A tyrosine projecting from a β-strand was the most distinctive residue of the site on the target, a YcgL domain-containing protein from Planctomycetota. In the starting complex, two heavy-chain loops of the binder, an antibody Fv, met around its ring. All structures and binding outcomes described here were computational estimates, and none was measured.

Target sequence: MQPFHVYLYGPSQGPIATSFEDAADRLEQEPRLHFEPDGSFVWSLDAKEQIYGMLYDAQQQLQYVDLQGHCRLEIWQRLIVAIAGESADKCEVMVIPSRELKDLQAFERSKWGPLD

Starting Fv: VH: QVQLVESGGGVVRPGRSLRLSCAASGFSFIPAELNWVRQAPGKGLEWVAYINPLSLQIYYRDSVKGRFTISRDDSKNTLYLQMNSLRTEDTAVYYCARPPKGRIDSTVNLSKFFVWGLGTTVTVSS VL: DIVMTQSPLSLSVTPGEPASISCRSSQSLLEGNPFNFLDWYLQKPGHSPQLLIYLGSNRASGVPDRFSGSGSGTEYTLKISRVEAEDVGVYYCMQNFEYPITFGQGTKLEIK

In silico complex, binder last:
């Protein structure tokens, strides 16, 4: 598994269509995920699957989420659904440090897609 | 209450090594992002290195890559900077820094350097 | 690397008078949403730096309202409406838009 460092956005690099509080509630339901009141979290499943996240909200909207770590695709997809809820499939991903913006499917193919 | 305290600075000859420590207290250390920033005498601020929780991501400025290693020991609430192959241009006061932990508007937490230590001085001279 | 250029590098101000410091970046610091990834710091003599302004225009907690930040994209300004004796020190702009994080050269503010 190759590590990732990404910013998760809603459509057009905009806010994610959920609240900080709703995202926090969903994230706190995941086993082994430890969420702090400031919006930071650590999800440590084992030495091969560990994720750090930081939620950034402003004006009562979840503006974006900084995600850093490594995991298999199933865990990534659970994470995005936990963060974004119904809006998960509409999210966009900015890869750091390059700042290349990808839709969710394109990022997932680049990270977990078949090697030729 | 919230505090960062650097130590381990000193005077060394070029090519030698030093290990800096940054002892943290008054906040939850494990989920914290941490940075080293330095300032050469009479000069400006210069970012050195970044480490996130669980050491999942580390970044260095190019001039220190391969010579410096940032690390953390979460059981001791301590950030480290191992500095090998020191050069005279590494002479500086070294600070550790942490972002804000605001909640009302968490985008304030994008400002990476809110809590600063007092600094520890590294002098590299022949 | 994003180069941050401050102007002036030195400023001498009569107490009670305004001061203005410019910061220019070699590329835009604006995200697609309205974030300008530019912070301002003050380093008072003998002290560690302290955050004044984050994301271009937001005052950090405890910073007096005589300090204001403005600008967007590549051009940013820090203003002090009425300089006081405790404002002496070196002012830095900093970008955290991309790694490596970079600072301006600093602007030394002194009292006439």
């Amino acid at each position: 598994m190759q590590p990732f460092h990404v910013y998760l956005y809603g459509p057009s690099q905009g806010p994610i269509a959920t609240s900080f509080e709703d995202a926090a509630d969903r994230l706190e339901q995941e086993p082994r995920l430890h969420f702090e009141p400031d919006g930071s979290f650590v999800w440590s499943l084992d030495a091969k699957e560990q994720i750090y996240g930081m939620l950034y909200d402003a004006q009562q909207q979840l503006q974006y989420v900084d995600l850093q770590g490594h995991c298999r695709l199933e865990i990534w997809q659970r994470l995005i659904v936990a963060i974004a809820g119904e809006s998960a499939d509409k999210c966009e991903v900015m890869v750091i440090p390059s700042r290349e913006l990808k839709d969710l499917q394109a990022f997932e193919r680049s990270k977990w897609g078949p090697l030729d | 209450q919230v505090q960062l305290v650097e130590s381990g600075g000193g005077v060394v000859r070029p090519g030698r090594s030093l290990r800096l420590s940054c002892a943290a207290s008054g906040f939850s250390f494990i989920p914290a992002e941490l940075n080293w920033v330095r300032q050469a005498p009479g000069k400006g601020l210069e970012w050195v290195a970044y480490i996130n929780p669980l050491s999942l991501q580390i970044y260095y400025r190019d001039s220190v890559k391969g010579r410096f290693t940032i690390s953390r020991d979460d059981s001791k609430n301590t950030l480290y900077l191992q500095m090998n192959s020191l050069r005279t241009e590494d002479t500086a006061v070294y600070y550790c820094a942490r972002p804000p932990k605001g909640r009302i508007d968490s985008t304030v937490n994008l400002s990476k350097f809110f809590v600063w230590g007092l600094g520890t001085t590294v002098t590299v001279s022949s | 690397d994003i180069v941050m250029t401050q102007s002036p590098l030195s400023l001498s101000v009569t107490p009670g008078e305004p001061a203005s410091i410019s910061c220019r970046s070699s590329q835009s610091l604006l995200e697609g949403n309205p974030f300008n990834f530019l912070d301002w710091y003050l380093q008072k003599p003998g002290h560690s730096p302290q955050l004044l302004i984050y994301l271009g225009s937001n005052r950090a907690s405890g910073v007096p309202d005589r300090f204001s930040g403005s600008g967007s994209g590549t051009e940013y300004t820090l203003k002090i409406s009425r300089v006081e004796a405790e404002d002496v020190g070196v002012y830095y702009c900093m970008q955290n838009f991309e790694y490596p994080i970079t600072f301006g050269q600093g602007t030394k503010l002194e009292i006439k």

Residues are numbered sequentially along each chain. Each round tested a mutation on the current lead, initially the starting Fv.

## Round 1: light-chain N33H

N33H replaced a CDR-L1 asparagine that only grazed target Gln13 and Gln63. With it, the binder was predicted to hold the target about as firmly, and the lead was unchanged. In a shifted pose, the histidine hydrogen-bonded to target Tyr9 and packed against Tyr9 and Tyr64. Loss of the salt bridge between heavy-chain Lys101 and target Asp38 may have offset these gains.

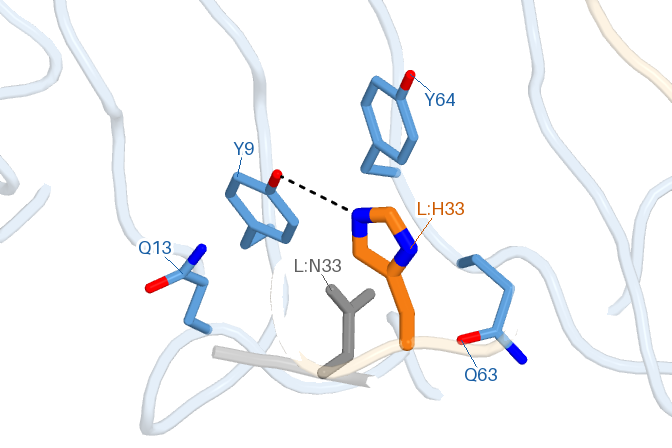
Light-chain N33H, with the old side chain gray, the new one orange, and target Tyr9, Gln13, Gln63 and Tyr64 blue. Only one of the repeated predictions is pictured each time, with dashes for its possible hydrogen bonds; the description keeps to bonds found in a majority of the models.

## Round 2: heavy-chain P53V

P53V removed a CDR-H2 proline that rested against target Tyr52. The mutation severely hindered predicted binding and was discarded. No reliable pose emerged, so any explanation is tentative, but the proline ring may have held the loop in a shape suited to the tyrosine.

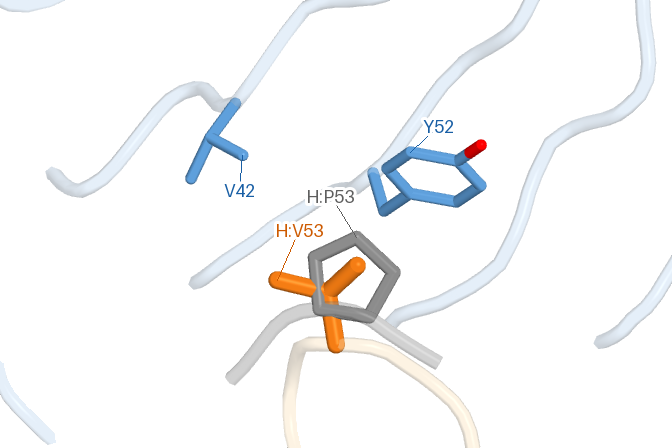
Heavy-chain P53V beside target Val42 and Tyr52.

## Round 3: heavy-chain S28A

S28A took the hydroxyl from a CDR-H1 serine in marginal contact with target Glu36. With it in place, modelled binding was about the same as for the current lead, which was retained. Alanine touched Glu36 just as lightly, suggesting that the hydroxyl contributed little in this pose.

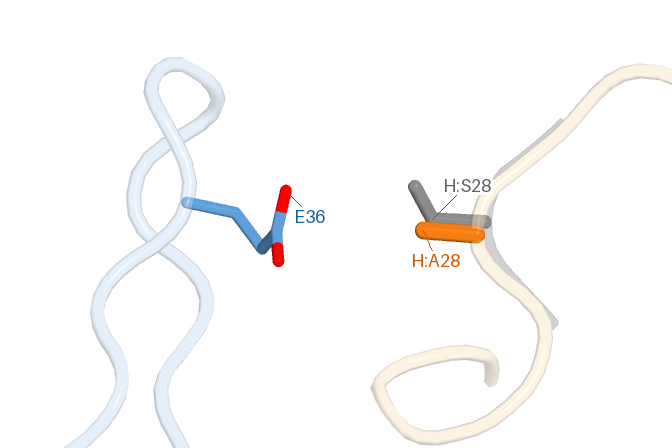
Heavy-chain S28A near target Glu36.

## Round 4: heavy-chain Y50E

This round examined Y50E, at a CDR-H2 tyrosine hydrogen-bonded to target Gln68. Predicted binding was diminished, and the mutation was dropped. Glutamate made no persistent target contact, and heavy-chain Glu33 and Asn52 ceased to pack against target Tyr52. The aromatic ring may have supported these neighbours.

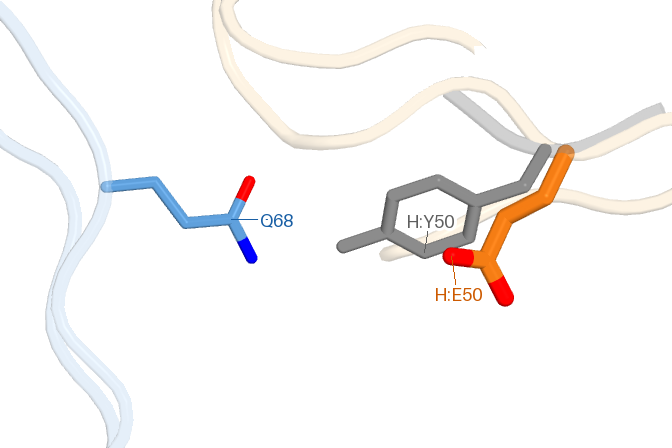
Heavy-chain Y50E with target Gln68.

## Round 5: light-chain G32W

G32W put tryptophan in place of a CDR-L1 glycine that brushed target Gln13. The binder was predicted to hold the target less firmly, so glycine stayed. Tryptophan packed against Gln13, but a backbone hydrogen bond between heavy-chain Thr107 and target Asp57 disappeared. The added bulk, or the loss of glycine's flexibility, possibly disturbed the wider fit.

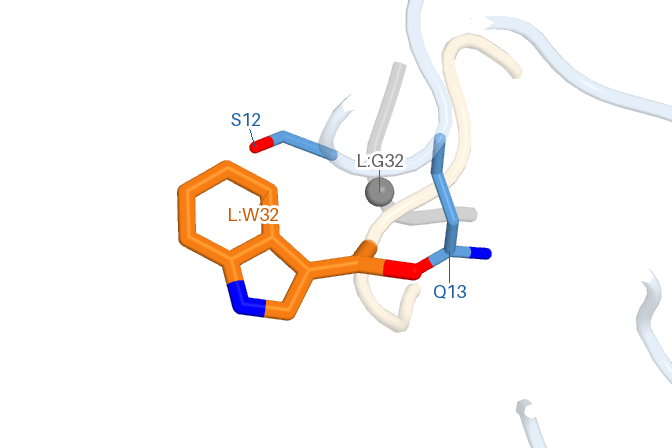
Light-chain G32W beside target Ser12 and Gln13.

## Round 6: heavy-chain S28G

S28G removed the serine side chain at the fringe of target Glu36. The mutation was computed to be binding-neutral and was not adopted. Glycine had no stable target contact, which, together with the alanine result, implied that this lead depended little on the side chain.

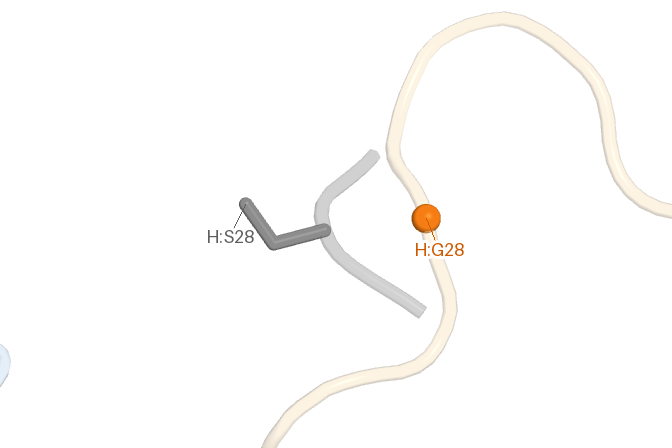
Heavy-chain S28G, with the old binder superimposed on the new pose.

## Round 7: heavy-chain N52H

N52H enlarged a CDR-H2 asparagine that lay against target Tyr52 and Gln68 and hydrogen-bonded to the latter. Predicted binding was far weaker than for the current lead, and the mutation was rejected. Histidine kept those contacts, but its neighbours suffered: heavy-chain Glu33 lost its packing with target Tyr52, and heavy-chain Tyr50 its bond to Gln68. The imidazole ring probably crowded this part of the interface.

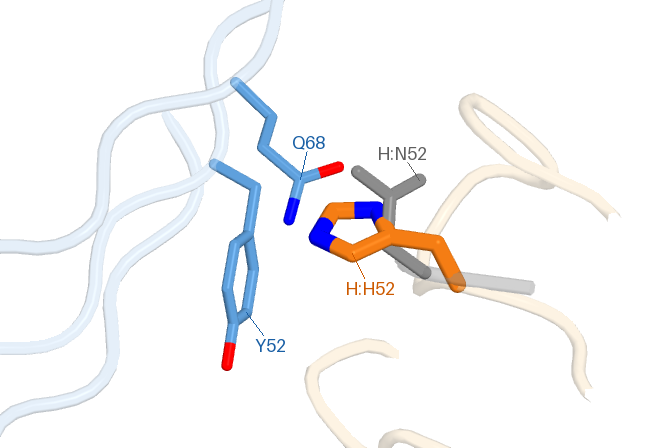
Heavy-chain N52H with target Tyr52 and Gln68.

## Round 8: light-chain F35T

F35T was examined at a CDR-L1 phenylalanine that packed against target Gln63 and Tyr64. Modelled binding was essentially unaffected, and the lead stood. Threonine only skimmed target Tyr56 and Tyr64, but the pose shifted. New contacts, including heavy-chain Ile30 against target Val42, may have compensated for the missing ring.

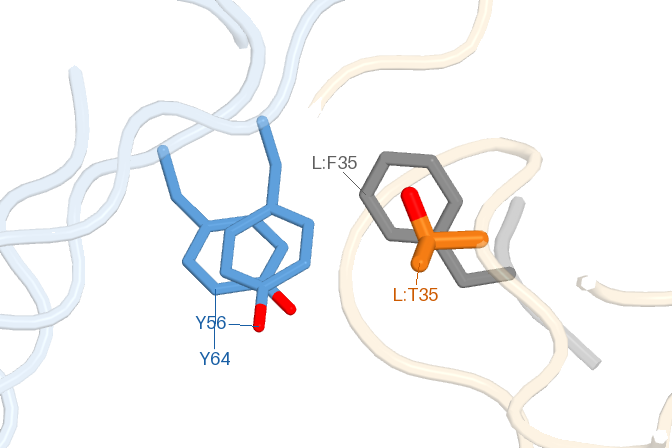
Light-chain F35T near target Tyr56 and Tyr64, with the old binder superimposed on the new pose.

## Round 9: heavy-chain Y50N

Y50N substituted a small, neutral amide for the tyrosine bonded to target Gln68. In the prediction, the binder held the target less firmly, and tyrosine was kept. Like glutamate, asparagine made no lasting target contact, and the same neighbouring packing on target Tyr52 was lost. Removal of the ring therefore explained both results better than charge did.

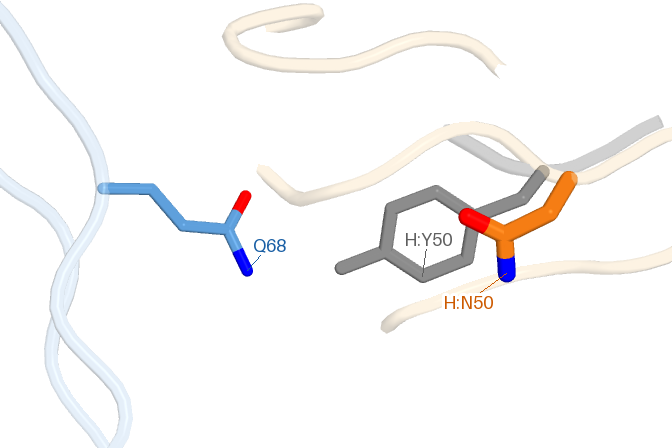
Heavy-chain Y50N with target Gln68.

## Round 10: heavy-chain P53M

P53M exchanged the proline on target Tyr52 for a long, flexible side chain. It greatly hindered computed binding and was set aside. As with valine, the complex could not be modelled with confidence. Hydrophobic character alone apparently could not replace proline.

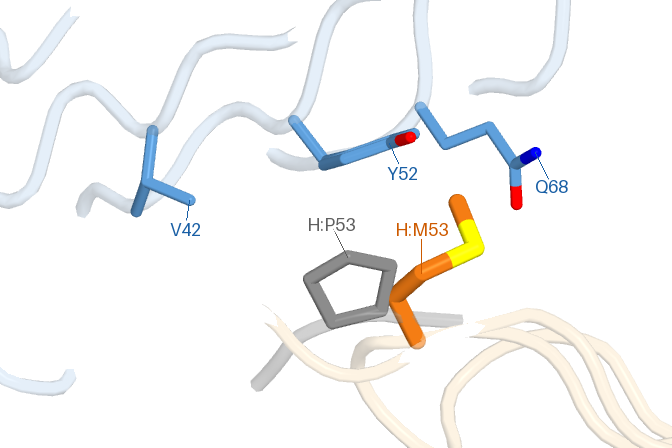
Heavy-chain P53M among target Val42, Tyr52 and Gln68.

## Round 11: light-chain F35Y

F35Y added a hydroxyl to the ring lying against target Gln63 and Tyr64. With it in place, predicted binding was weaker than for the current lead, which was retained. Tyrosine preserved both contacts, while CDR-H3 lost contacts with target Tyr56, Asp57 and Ala58. Since the smaller threonine had been tolerated, accommodating a longer side chain may have unsettled that loop.

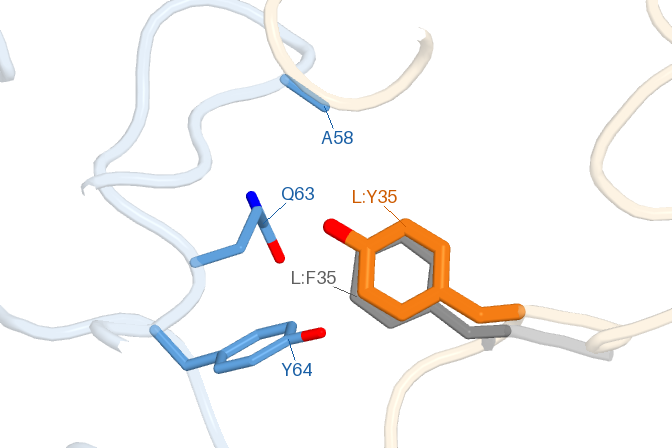
Light-chain F35Y beside target Ala58, Gln63 and Tyr64.

## Round 12: heavy-chain Q57E

This round examined Q57E, at a CDR-H2 glutamine resting on target His5 and Gln68. Predicted binding was enhanced, and the variant became the current lead. Glutamate kept that packing and hydrogen-bonded to His5, which lost its bond to heavy-chain Tyr59. A carboxylate plausibly suited the histidine better than an amide of similar shape. Heavy-chain Tyr50 also lost its bond to Gln68, suggesting that this bond was dispensable.

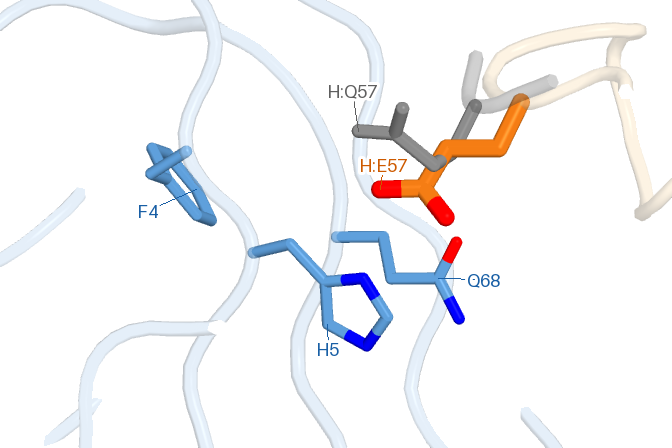
Heavy-chain Q57E with target Phe4, His5 and Gln68.

## Round 13: heavy-chain F113Y

F113Y altered a CDR-H3 phenylalanine that had no consistent target contact. The binder was predicted to hold the target more firmly, and the mutation joined Q57E in the lead. Tyrosine hydrogen-bonded to target Glu36 and packed against Asp38. The pose shifted, and heavy-chain Arg98 replaced Lys101 as the salt-bridge partner of Asp38. The hydroxyl may have favored this new seating by offering a donor to the acidic patch.

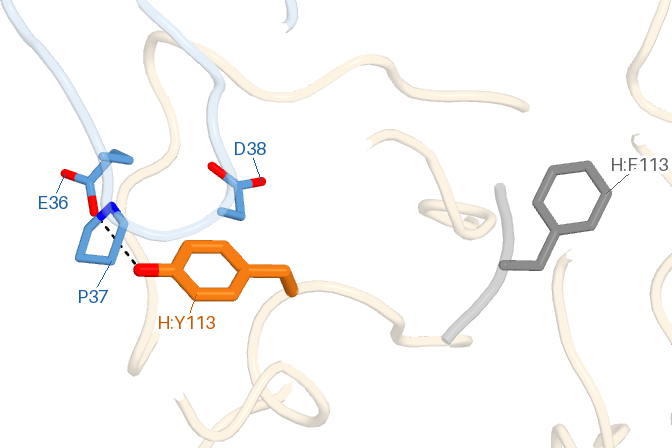
Heavy-chain F113Y near target Glu36, Pro37 and Asp38, with the old binder superimposed on the new pose.

## Round 14: heavy-chain N52A

N52A truncated the asparagine that still hydrogen-bonded to target Gln68. For this binder, the mutation helped predicted binding and was carried forward. Alanine scarcely reached Gln68, and no new contact explained the gain. Together with the histidine result on the earlier lead, this suggested that space mattered more here than a hydrogen bond.

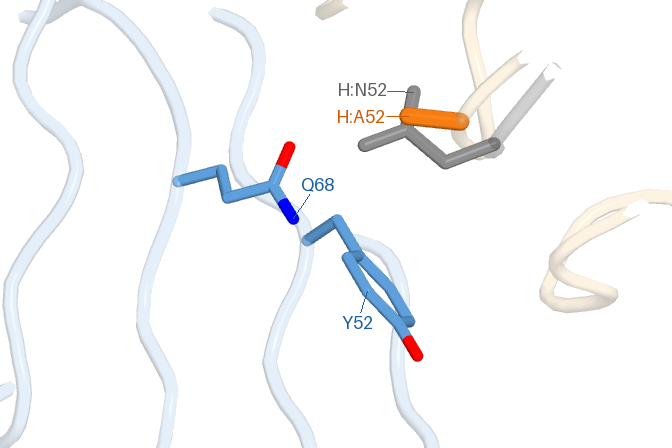
Heavy-chain N52A with target Tyr52 and Gln68.

## Round 15: heavy-chain P53I

P53I placed a branched side chain where proline still met target Tyr52. Modelled binding was far weaker than for the current lead, and proline remained. Isoleucine contacted both target Val42 and Tyr52, but the tyrosine lost its hydrogen bond with heavy-chain Glu33 and its packing with heavy-chain Leu56. All three replacements were consistent with a need for proline's compact, constrained shape.

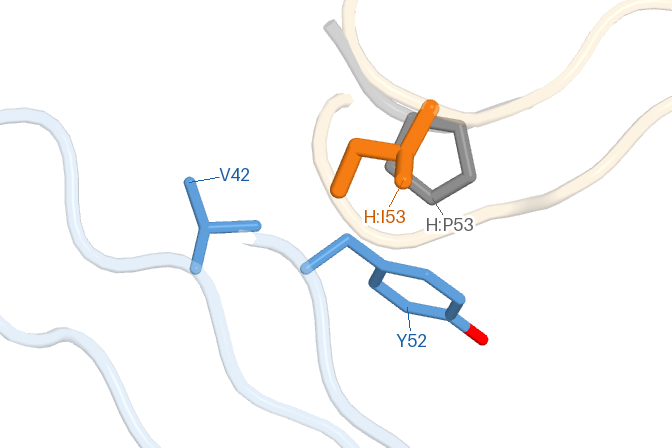
Heavy-chain P53I beside target Val42 and Tyr52.

## Round 16: heavy-chain E57S

E57S shortened the glutamate that hydrogen-bonded to target His5 and lay against His5 and Gln68. Computed binding was diminished, so glutamate was kept. Serine bonded to Gln68 but no longer engaged His5, presumably lacking the reach and charge that suited the histidine.

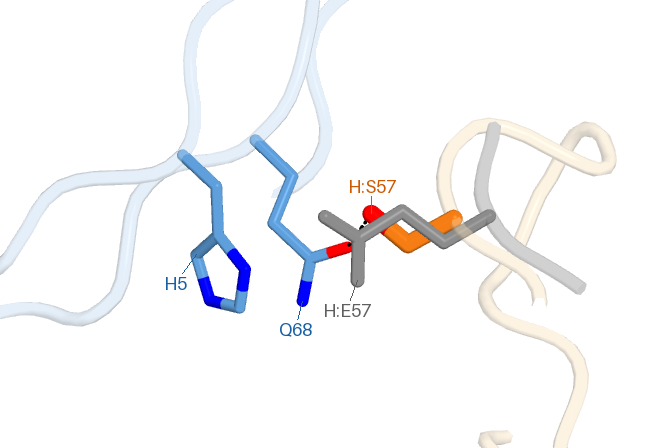
Heavy-chain E57S with target His5 and Gln68.

## Round 17: heavy-chain I30L

I30L moved the branch point of a CDR-H1 side chain packed against target Val42. The binder was expected to hold the target about as firmly, and the lead was unchanged. Leucine preserved the contact, suggesting that either aliphatic shape could cover the valine.

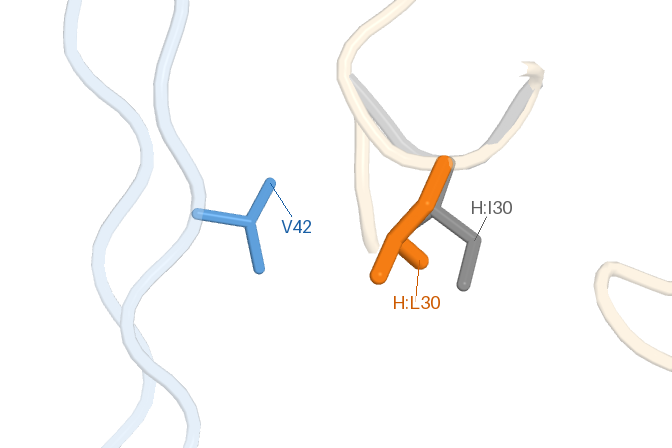
Heavy-chain I30L beside target Val42.

## The final design and the preferences of the site

The best design carried heavy-chain N52A/Q57E/F113Y. Its interface was modelled with confidence, and its predicted binding was far stronger than that of the starting Fv.

Final Fv: VH: QVQLVESGGGVVRPGRSLRLSCAASGFSFIPAELNWVRQAPGKGLEWVAYIAPLSLEIYYRDSVKGRFTISRDDSKNTLYLQMNSLRTEDTAVYYCARPPKGRIDSTVNLSKYFVWGLGTTVTVSS VL: DIVMTQSPLSLSVTPGEPASISCRSSQSLLEGNPFNFLDWYLQKPGHSPQLLIYLGSNRASGVPDRFSGSGSGTEYTLKISRVEAEDVGVYYCMQNFEYPITFGQGTKLEIK

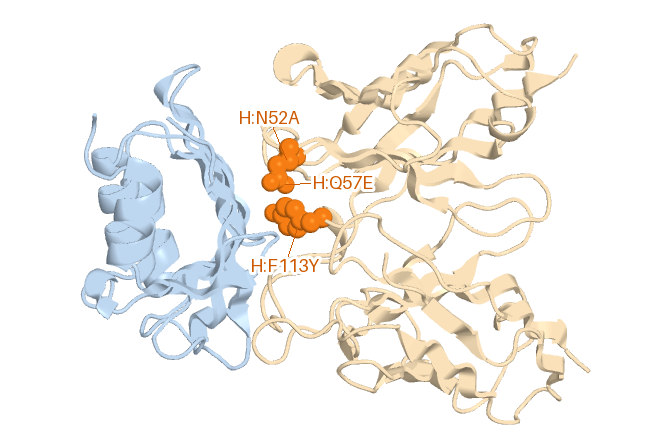
The final complex, with the target pale blue, the binder pale orange and the heavy-chain N52A/Q57E/F113Y side chains as orange spheres.

Around target Tyr52 and Gln68, the predictions favored a compact heavy-chain surface with proline at 53, a small residue at 52, tyrosine at 50 and a glutamate at 57 reaching target His5. Aliphatic heavy-chain Ile30, Leu54 and Leu56 completed this face.

At the target's acidic residues, the modelled interface favored donors and positive charge. Heavy-chain Tyr113 lay against target Asp38, although its bond to Glu36 did not persist in the final complex. Heavy-chain Arg98 paired with target Asp38, and heavy-chain Arg103 with target Glu21 and Asp57, while light-chain Glu31 paired with target Arg99. None of these three salt-bridging binder residues was tested by mutation.

Heavy-chain positions 28 and 30 and light-chain position 33 tolerated the substitutions tried. The predictions argued against adding bulk at heavy-chain 52 or light-chain 32 and 35, shortening heavy-chain Glu57, removing the ring of heavy-chain Tyr50 and, above all, replacing heavy-chain Pro53.